# Minibinder mutations against a Bacillota Zn-ribbon domain-containing OB-fold protein

The target is a Zn-ribbon domain-containing OB-fold protein from Bacillota.

Target sequence: MNSELKPVMEGIFDAGASPRLIGAICSKCNQKFFPKPMVCPHCLGEVEDVKLSPEGKLYTYAVLRTKAPYGLPQPYAVGWVDLEDDGLRIFSLLDPEKISELDFGKQVTLRVGAIGVDNNGQPCLRYYFTTKKKGCD

Starting minibinder: GLTDDELVREARNAARVLKLAQGMPASARYLLRRGISATARELRSRGFRVIEREYDITIEAPN

Folding the sequences together gives this model.
């Protein structure tokens, strides 16, 4: 379903069957970062790509009911997601089909899907987090 | 339509997200700011006083 579209930005996520965000890990201090910095901001060491946890916890979110840029759905939701296994808090779109399920502390899972358009107006893949179904991996 | 309380709650949730957005890319801030401005406009049409700041909003009920 998603394999024929280009990502909105290259190098940010892997869109395979088990999608993952691509962050950075410092080879010296083993801290992780997202988005990827050029060098480790903690120790100035080199960083390498690392796949981040697809599971997170919703720290805070907002539902926005206006017409969105980039062809995003109306309403759309965004929020801060804690990737506790990675020690990161990241900003993300949230699943517009699951807005009624959003609440602070909700467990969420990464998805990649066809949402909106890129800067050329072409359909593209974006990452988002959706509420986690009970008992699912 | 949303009730006044629901709309105020959504606006306050957006303010919390915005407050953490310092240092984030302009495109992500734009997405958030655009939605907040529309919510503020709706609240004003209902008689609320809304003051928009770069990383916060203030909402006061009608007089």
């Amino acid at each position: 379903m998603n394999s024929e579209l280009k990502p909105v930005m290259e190098g940010i996520f892997d869109a395979g069957a088990s999608p993952r965000l691509i962050g950075a890990i410092c080879s010296k201090c083993n801290q992780k970062f997202f988005p990827k910095p050029m060098v480790c901001p903690h120790c100035l060491g080199e960083v390498e790509d690392v796949k981040l946890s697809p599971e997170g916890k919703l720290y805070t979110y907002a539902v926005l009911r206006t017409k969105a840029p980039y062809g995003l759905p109306q309403p759309y939701a965004v929020g801060w997601v804690d990737l506790e296994d990675d020690g990161l808090r990241i900003f993300s779109l949230l699943d517009p089909e699951k807005i009624s399920e959003l609440d602070f502390g909700k467990q969420v899972t990464l998805r990649v899907g066809a949402i909106g358009v890129d800067n050329n107006g072409q359909p593209c893949l974006r990452y988002y987090f959706t509420t986690k179904k009970k008992g699912c991996d | 339509g949303l009730t006044d309380d629901e709309l105020v709650r959504e606006a306050r949730n957006a303010a919390r997200v915005l407050k953490l957005a310092q240092g984030m890319p302009a495109s992500a801030r734009y997405l958030l700011r655009r939605g907040i401005s529309a919510t503020a406009r709706e609240l004003r049409s209902r008689g609320f006083r809304v003051i928009e700041r770069e990383y916060d909003i203030t909402i006061e009920a009608p007089n």

All structures and binding outcomes here are computed predictions, with no affinity measurements behind them.

## R53G

R53G is predicted to stabilize the complex. Binder residue 53 lies in a loop and makes no lasting contact with the target as either arginine or glycine. Elsewhere, binder Glu10 loses its packing against target Arg65 while keeping their salt bridge, and binder Ala38 eases away from target Thr66. Glycine allows more backbone conformations, which might suit this loop, but the contacts do not explain the gain. This variant becomes the parent.

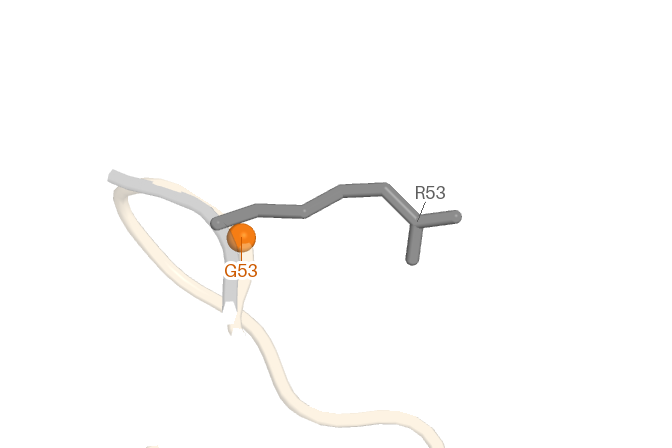
R53G, with the old binder overlaid on the new pose and no target residue near enough to draw; close-ups show the old side chain in gray, the new one in orange and target residues in blue. Dashes in these pictures mark polar contacts in a single prediction; the text follows the consensus of the predictions, so the two can differ.

## M24E

With M24E, the complex is predicted to be strongly destabilized. The binder's Met24, in the loop between helices 1 and 2, lies against target Trp80 and Phe91. Glutamate reaches only Trp80, and binder Val17 also loses its packing against that ring. New contacts from helix 2, including binder Ala28 with target Phe91, do not compensate. The likely problem is a carboxylate, which prefers water, sitting on an aromatic patch that suits methionine's flexible, nonpolar chain. The parent keeps Met24.

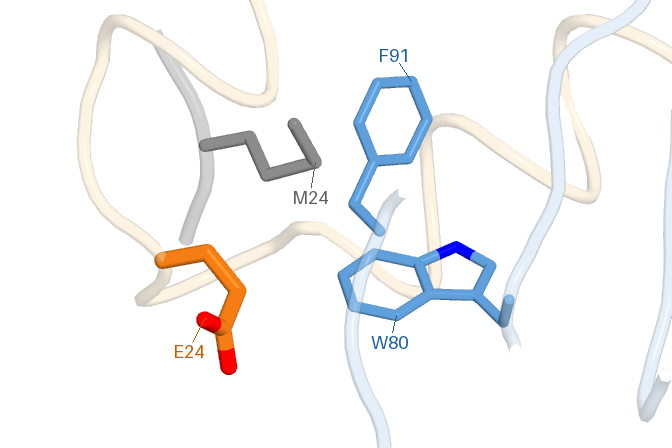
M24E beside target Trp80 and Phe91.

## N13T

N13T is predicted to destabilize the complex substantially. In binder helix 1, Asn13 rests against target Phe104, whereas threonine contacts target Ala62 and the binder settles differently. Its Glu10 trades the salt bridge with target Arg65 for a hydrogen bond to that residue's backbone and packing against target Val63 and Leu64. The binder's Val17 and Met24 also lose their packing against target Trp80 and Phe91, respectively. That disturbance across the interface may matter more than the local change. Asn13 stays.

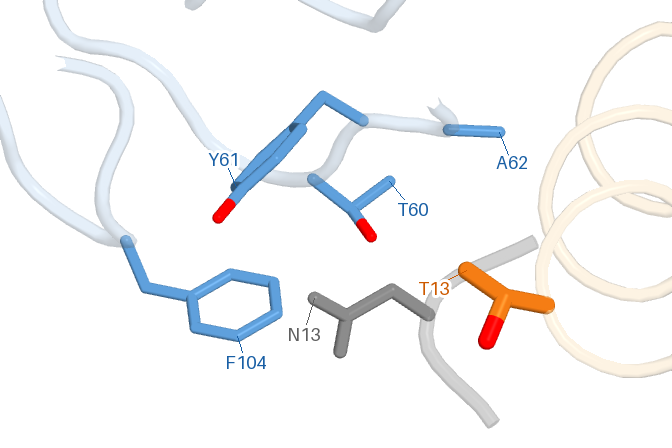
N13T with target Thr60, Tyr61, Ala62 and Phe104.

## R9Q

The prediction for R9Q is a less stable complex. Neither arginine nor glutamine at this helix 1 position keeps a contact with the target. Around it, binder Arg16 gains a hydrogen bond to target Thr60, while binder Arg34 loses one to the backbone of target Lys67 and binder Leu32 leaves target Leu64. Removing a positive charge could act indirectly, but no contact at position 9 accounts for the result. The mutation is dropped.

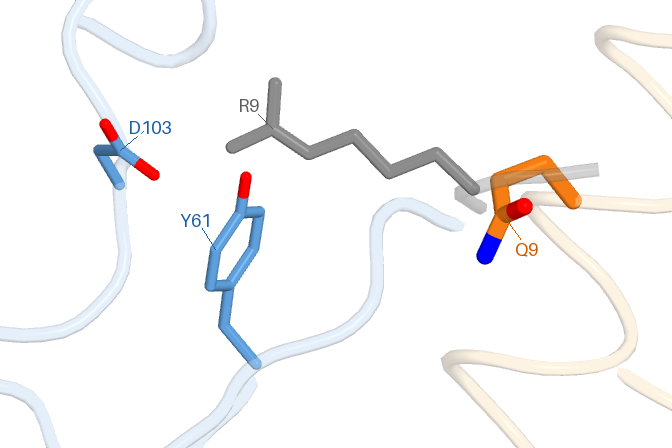
R9Q with target Tyr61 and Asp103.

## N13E

Glutamate at binder position 13, N13E, is predicted to destabilize the complex. It gives up asparagine's contact with target Phe104 and only grazes target Ala62. As with threonine, helix 1 docks differently, binder Glu10 loses its salt bridge to target Arg65, and the binder's grip on target Trp80 and Phe91 loosens. Since a neutral and a charged replacement cause similar changes, charge alone is unlikely to be the cause. The parent is unchanged.

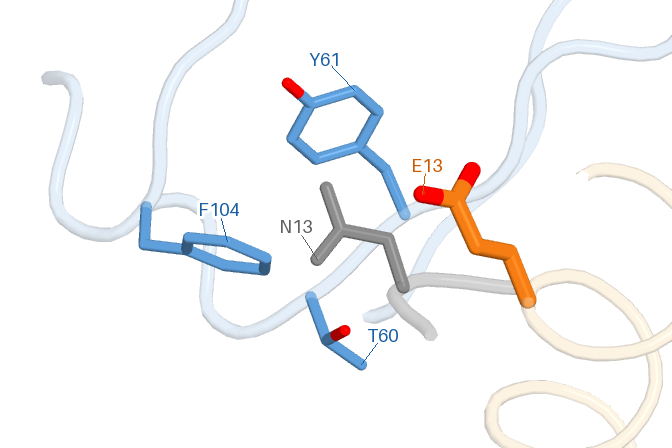
N13E with target Thr60, Tyr61 and Phe104.

## E10P

E10P brings a large predicted destabilization. The parent's Glu10, in helix 1, forms a salt bridge with target Arg65; with proline, the binder cannot be placed reliably on the target. Proline removes the negative charge and also lacks the backbone NH needed for helical hydrogen bonding. Either could be responsible, and this variant cannot separate them. Glu10 is retained.

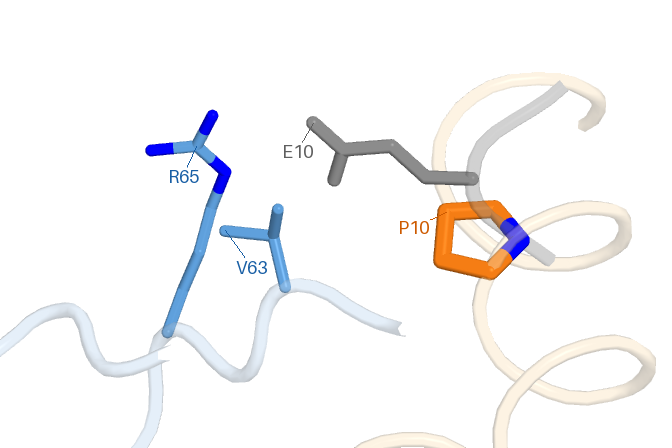
E10P near target Val63 and Arg65.

## R9E

Reversing the charge at binder position 9 with R9E is predicted to destabilize the complex. Like arginine, glutamate has no persistent partner on the target, yet the binder moves. Its Glu10 loses the salt bridge to target Arg65 and bonds to that residue's backbone, while its Met24 leaves target Phe91. Arg9 may help set the local charge balance or the position of helix 1, which would also fit the glutamine result. R9E is not kept.

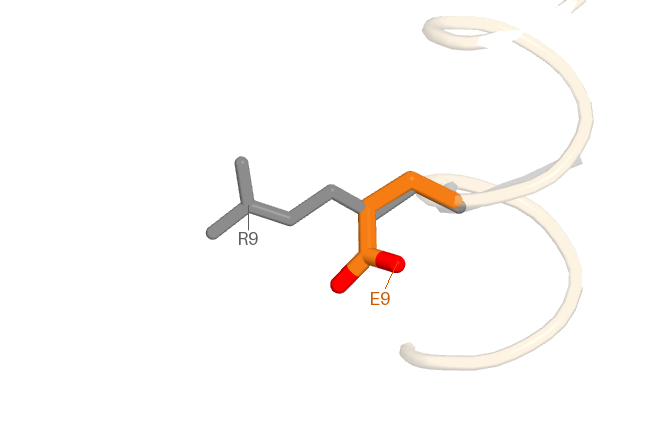
R9E, with the old binder overlaid on the new pose and no target residue close enough to show.

## L20M

L20M is expected to make the complex less stable. Binder Leu20, in the loop after helix 1, nestles against target Tyr59 and Trp80, and methionine touches the same rings. The only contact lost is between binder Asn13 and target Phe104, so the contacts offer little explanation. An unbranched, more flexible chain may fit less snugly here, or cost more to hold still. The parent keeps leucine.

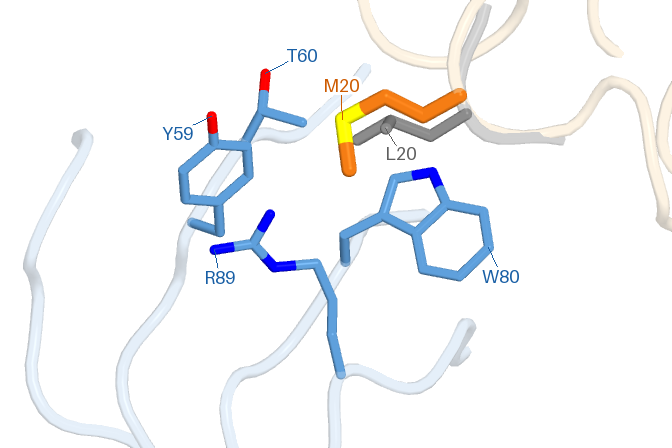
L20M with target Tyr59, Thr60, Trp80 and Arg89.

## V17W

The complex is predicted to be far less stable with V17W. Val17, in binder helix 1, fits against target Thr60, Tyr61, Ala62 and Trp80, and its backbone forms a hydrogen bond to Trp80. The tryptophan variant has no dependable binding arrangement, so its contacts cannot be read. An indole ring is probably much too large for a site that fits closely around valine. Val17 remains.

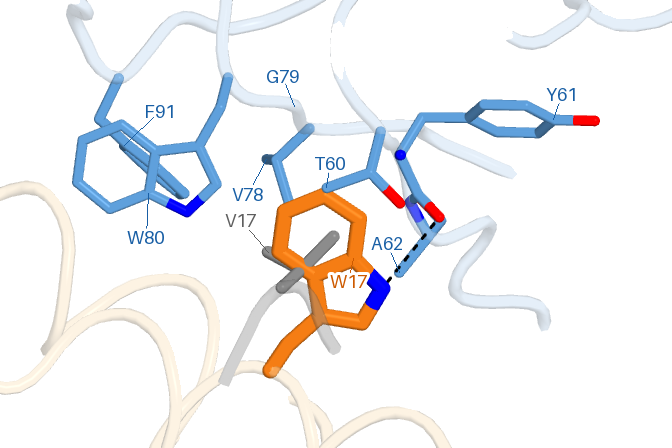
V17W among target Thr60, Tyr61, Ala62, Val78, Gly79, Trp80 and Phe91.

## R9L

R9L is predicted to destabilize the complex severely. Leucine, like arginine, stays clear of the target from this spot on binder helix 1. Binder Leu32 switches from target Leu64 to Phe91, and binder Asn13 leaves target Phe104. Neutral polar, acidic and hydrophobic replacements have now all fared worse than Arg9, which suggests an indirect role that the contacts do not reveal. Arginine stays in the parent.

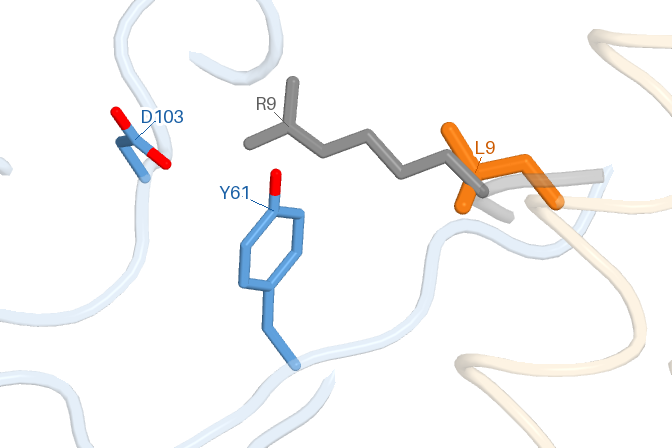
R9L with target Tyr61 and Asp103.

## V17I

V17I adds just a methylene group and is predicted to destabilize the complex sharply. Isoleucine keeps valine's contacts with target Thr60, Tyr61 and Ala62, but loses both the packing and the backbone hydrogen bond with target Trp80. New hydrogen bonds from binder Asn13 to the target's Tyr61 backbone and from binder Arg16 to target Thr60 do not make up for it. Even this much extra bulk seems to hold helix 1 off Trp80, so the mutation is discarded.

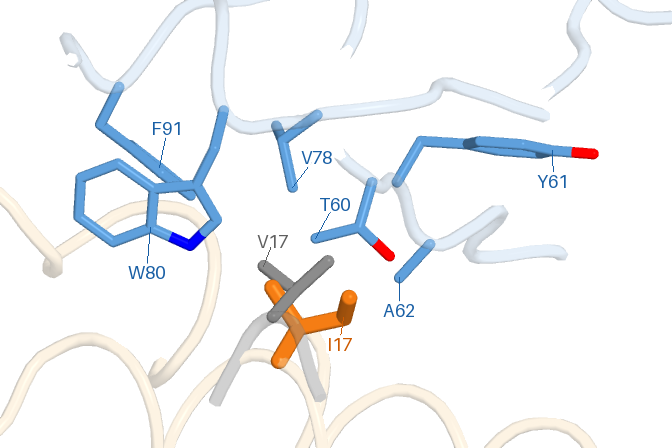
V17I among target Thr60, Tyr61, Ala62, Val78, Trp80 and Phe91.

## V17E

For V17E, the prediction is a heavily destabilized complex. Valine's close fit against target Thr60, Tyr61, Ala62 and Trp80 gives way to a model in which the binder's placement is uncertain. Glutamate is longer than valine and would have to shed water from its charge to enter this site, so both size and polarity plausibly count against it. The parent holds on to Val17.

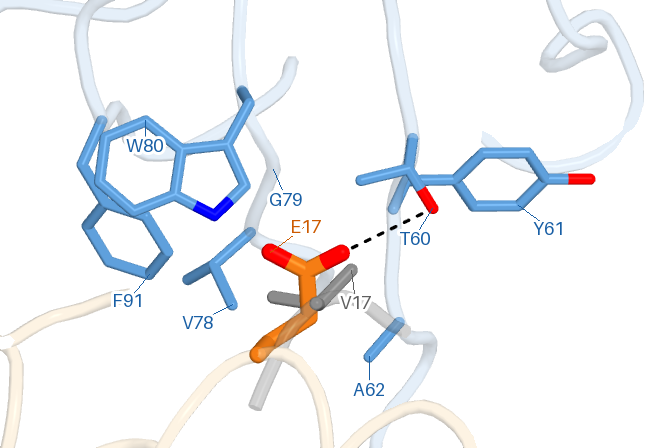
V17E among target Thr60, Tyr61, Ala62, Val78, Gly79, Trp80 and Phe91.

## A38P

A38P is predicted to lower the stability of the complex. In binder helix 2, Ala38 only brushes target Thr66, while proline presses against both Arg65 and Thr66. Binder Asn13 also gains a hydrogen bond to target Tyr61, although binder Leu2 loses its contact with target Arg65. Proline's strain on the helix may outweigh the added contacts, a reminder that touching more of the target need not help. Ala38 is kept.

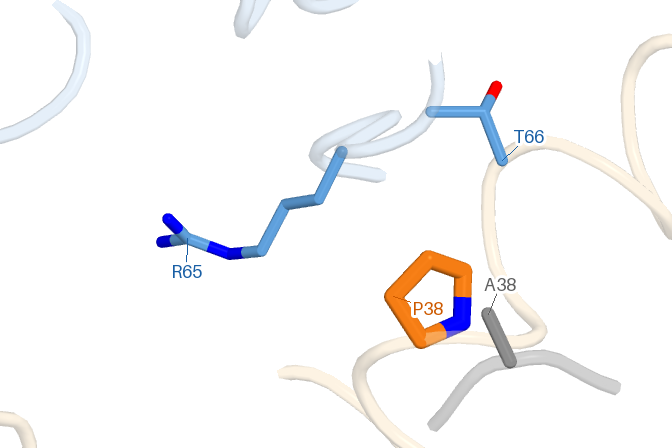
A38P beside target Arg65 and Thr66.

## V17Y

A major predicted destabilization follows from V17Y. Where binder Val17 sits neatly against target Thr60, Tyr61, Ala62 and Trp80, tyrosine leaves the binder without a well-defined position. Every replacement tried here, whether aliphatic, aromatic or acidic, is larger than valine and does much worse. Lack of room is the simplest shared explanation, and valine stays.

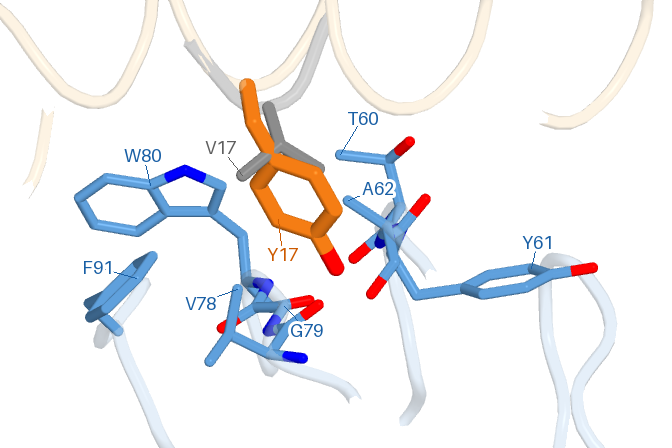
V17Y overlaid on the parent's pose, with target Thr60, Tyr61, Ala62, Val78, Gly79, Trp80 and Phe91.

## N13M

N13M is predicted to destabilize the complex. From binder helix 1, methionine keeps asparagine's contact with target Phe104 and adds target Tyr61. Over in helix 2, however, binder Leu32 leaves target Leu64 and binder Arg34 loses its hydrogen bond to the target's Lys67 backbone. Touching Phe104 is evidently not enough. Asparagine's compact amide may suit the overall docking better than threonine, glutamate or methionine, and it is retained.

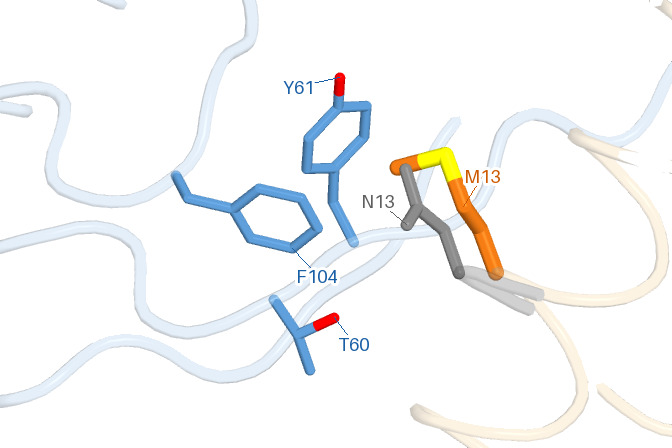
N13M with target Thr60, Tyr61 and Phe104.

## L20I

With L20I, the complex is predicted to become more stable. Isoleucine contacts target Tyr59 and Trp80 just as leucine does, but binder Pro25 and Ala28 now settle against target Phe91. Branching nearer the backbone may shape this binder loop in a way that leucine and methionine do not, bringing the following residues onto the aromatic patch. Binder Asn13 loses target Phe104 here too, so that contact appears dispensable. The new parent carries R53G and L20I.

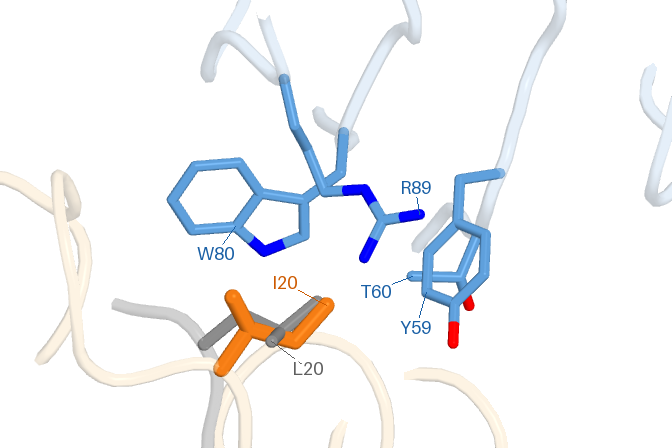
L20I with target Tyr59, Thr60, Trp80 and Arg89.

## G35E

G35E is predicted to stabilize the complex. Gly35, in binder helix 2, makes only glancing contact with target Leu64 and Thr66. Glutamate lies against Leu64 and forms hydrogen bonds to the target backbone at Arg65 and Thr66, as well as to the Thr66 side chain. Its carboxylate probably satisfies exposed donors on this target loop while its methylenes cover the leucine. Replacing glycine may also steady the helix. G35E joins the parent.

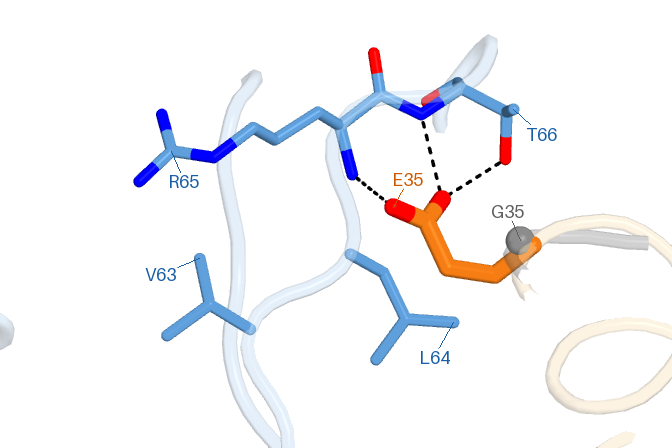
G35E with target Val63, Leu64, Arg65 and Thr66.

## E35L

Changing that glutamate to leucine, E35L, is predicted to destabilize the complex greatly. No trustworthy docked structure emerges. Leucine could in principle cover target Leu64, but its side chain cannot supply the hydrogen bonds that binder Glu35 makes to target Arg65 and Thr66. Since leucine also favors helices, glutamate's advantage probably comes from its polar tip and shape more than from helix stabilization alone. The parent keeps Glu35.

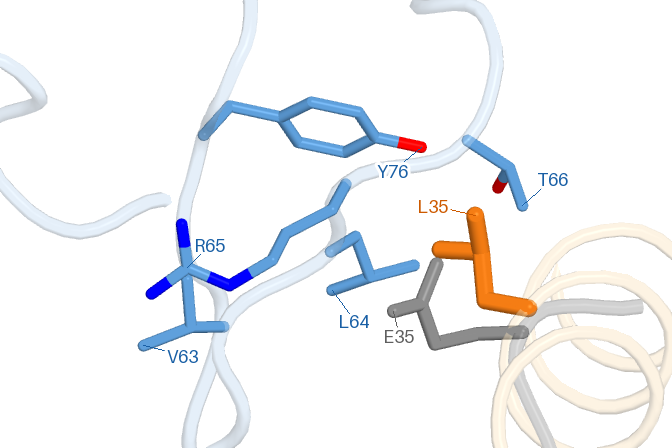
E35L overlaid on the parent's pose, with target Val63, Leu64, Arg65, Thr66 and Tyr76.

## A28L

The predicted effect of A28L is to destabilize the complex. Ala28, in binder helix 2, rests on target Phe91. Leucine does too, but binder Pro25 loses its contact with the same ring, and new packing between binder Glu35 and target Arg65 does not offset the change. The larger side chain probably crowds out Pro25, whereas alanine lets them share Phe91. Ala28 stays.

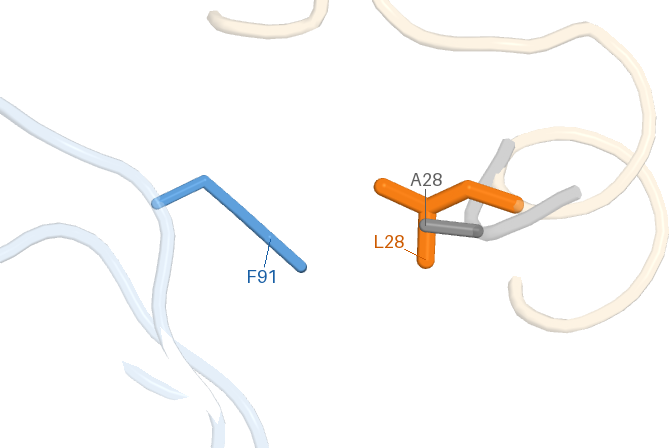
A28L beside target Phe91.

## The resulting design

The best design combines R53G, L20I and G35E. It is predicted to form a far more stable complex than the starting minibinder, and its interface is modelled with confidence.

Final sequence: GLTDDELVREARNAARVLKIAQGMPASARYLLRREISATARELRSRGFRVIEGEYDITIEAPN

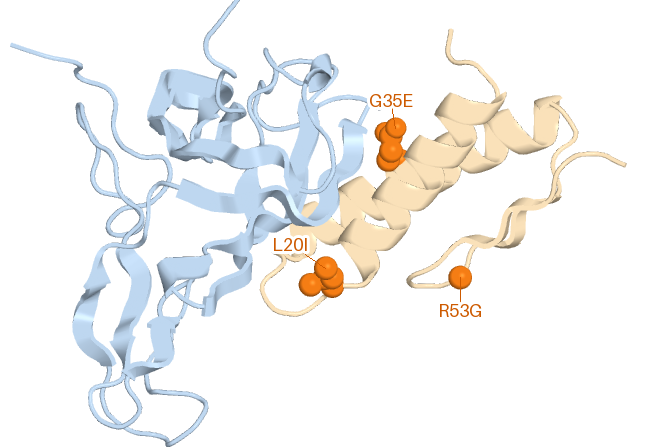
The whole final complex, with the target in pale blue, the binder in pale orange and side chains that differ from the start as orange spheres.

## What this target wants from a binder

On the target's strands, the predictions favor closely fitted nonpolar side chains. Binder position 17 needs valine's compact shape to sit against target Thr60, Tyr61, Ala62 and Trp80 while keeping its backbone hydrogen bond to Trp80. At binder position 20, isoleucine is preferred to leucine or methionine against target Tyr59 and Trp80. Binder Met24 bridges target Trp80 and Phe91, and a small alanine at 28 appears to leave room for binder Pro25 on Phe91.

Along the target loop from Arg65 to Lys67, the predictions favor polar partners. Binder Glu10 forms the salt bridge to target Arg65, binder Glu35 hydrogen-bonds to Arg65 and Thr66, and binder Arg34 bonds to Thr66 and the Lys67 backbone. Binder Leu2, Leu31 and Leu32 add packing against target Arg65, Pro69 and Leu64, respectively, although neither they nor Arg34 were mutated.

The predictions argue against extra bulk at binder positions 17 and 28, glutamate at 17 or 24, leucine at 35, and proline at helical positions 10 and 38. They also favor Arg9, Asn13 and Gly53 in the binder, for reasons that direct contacts with the target do not make clear.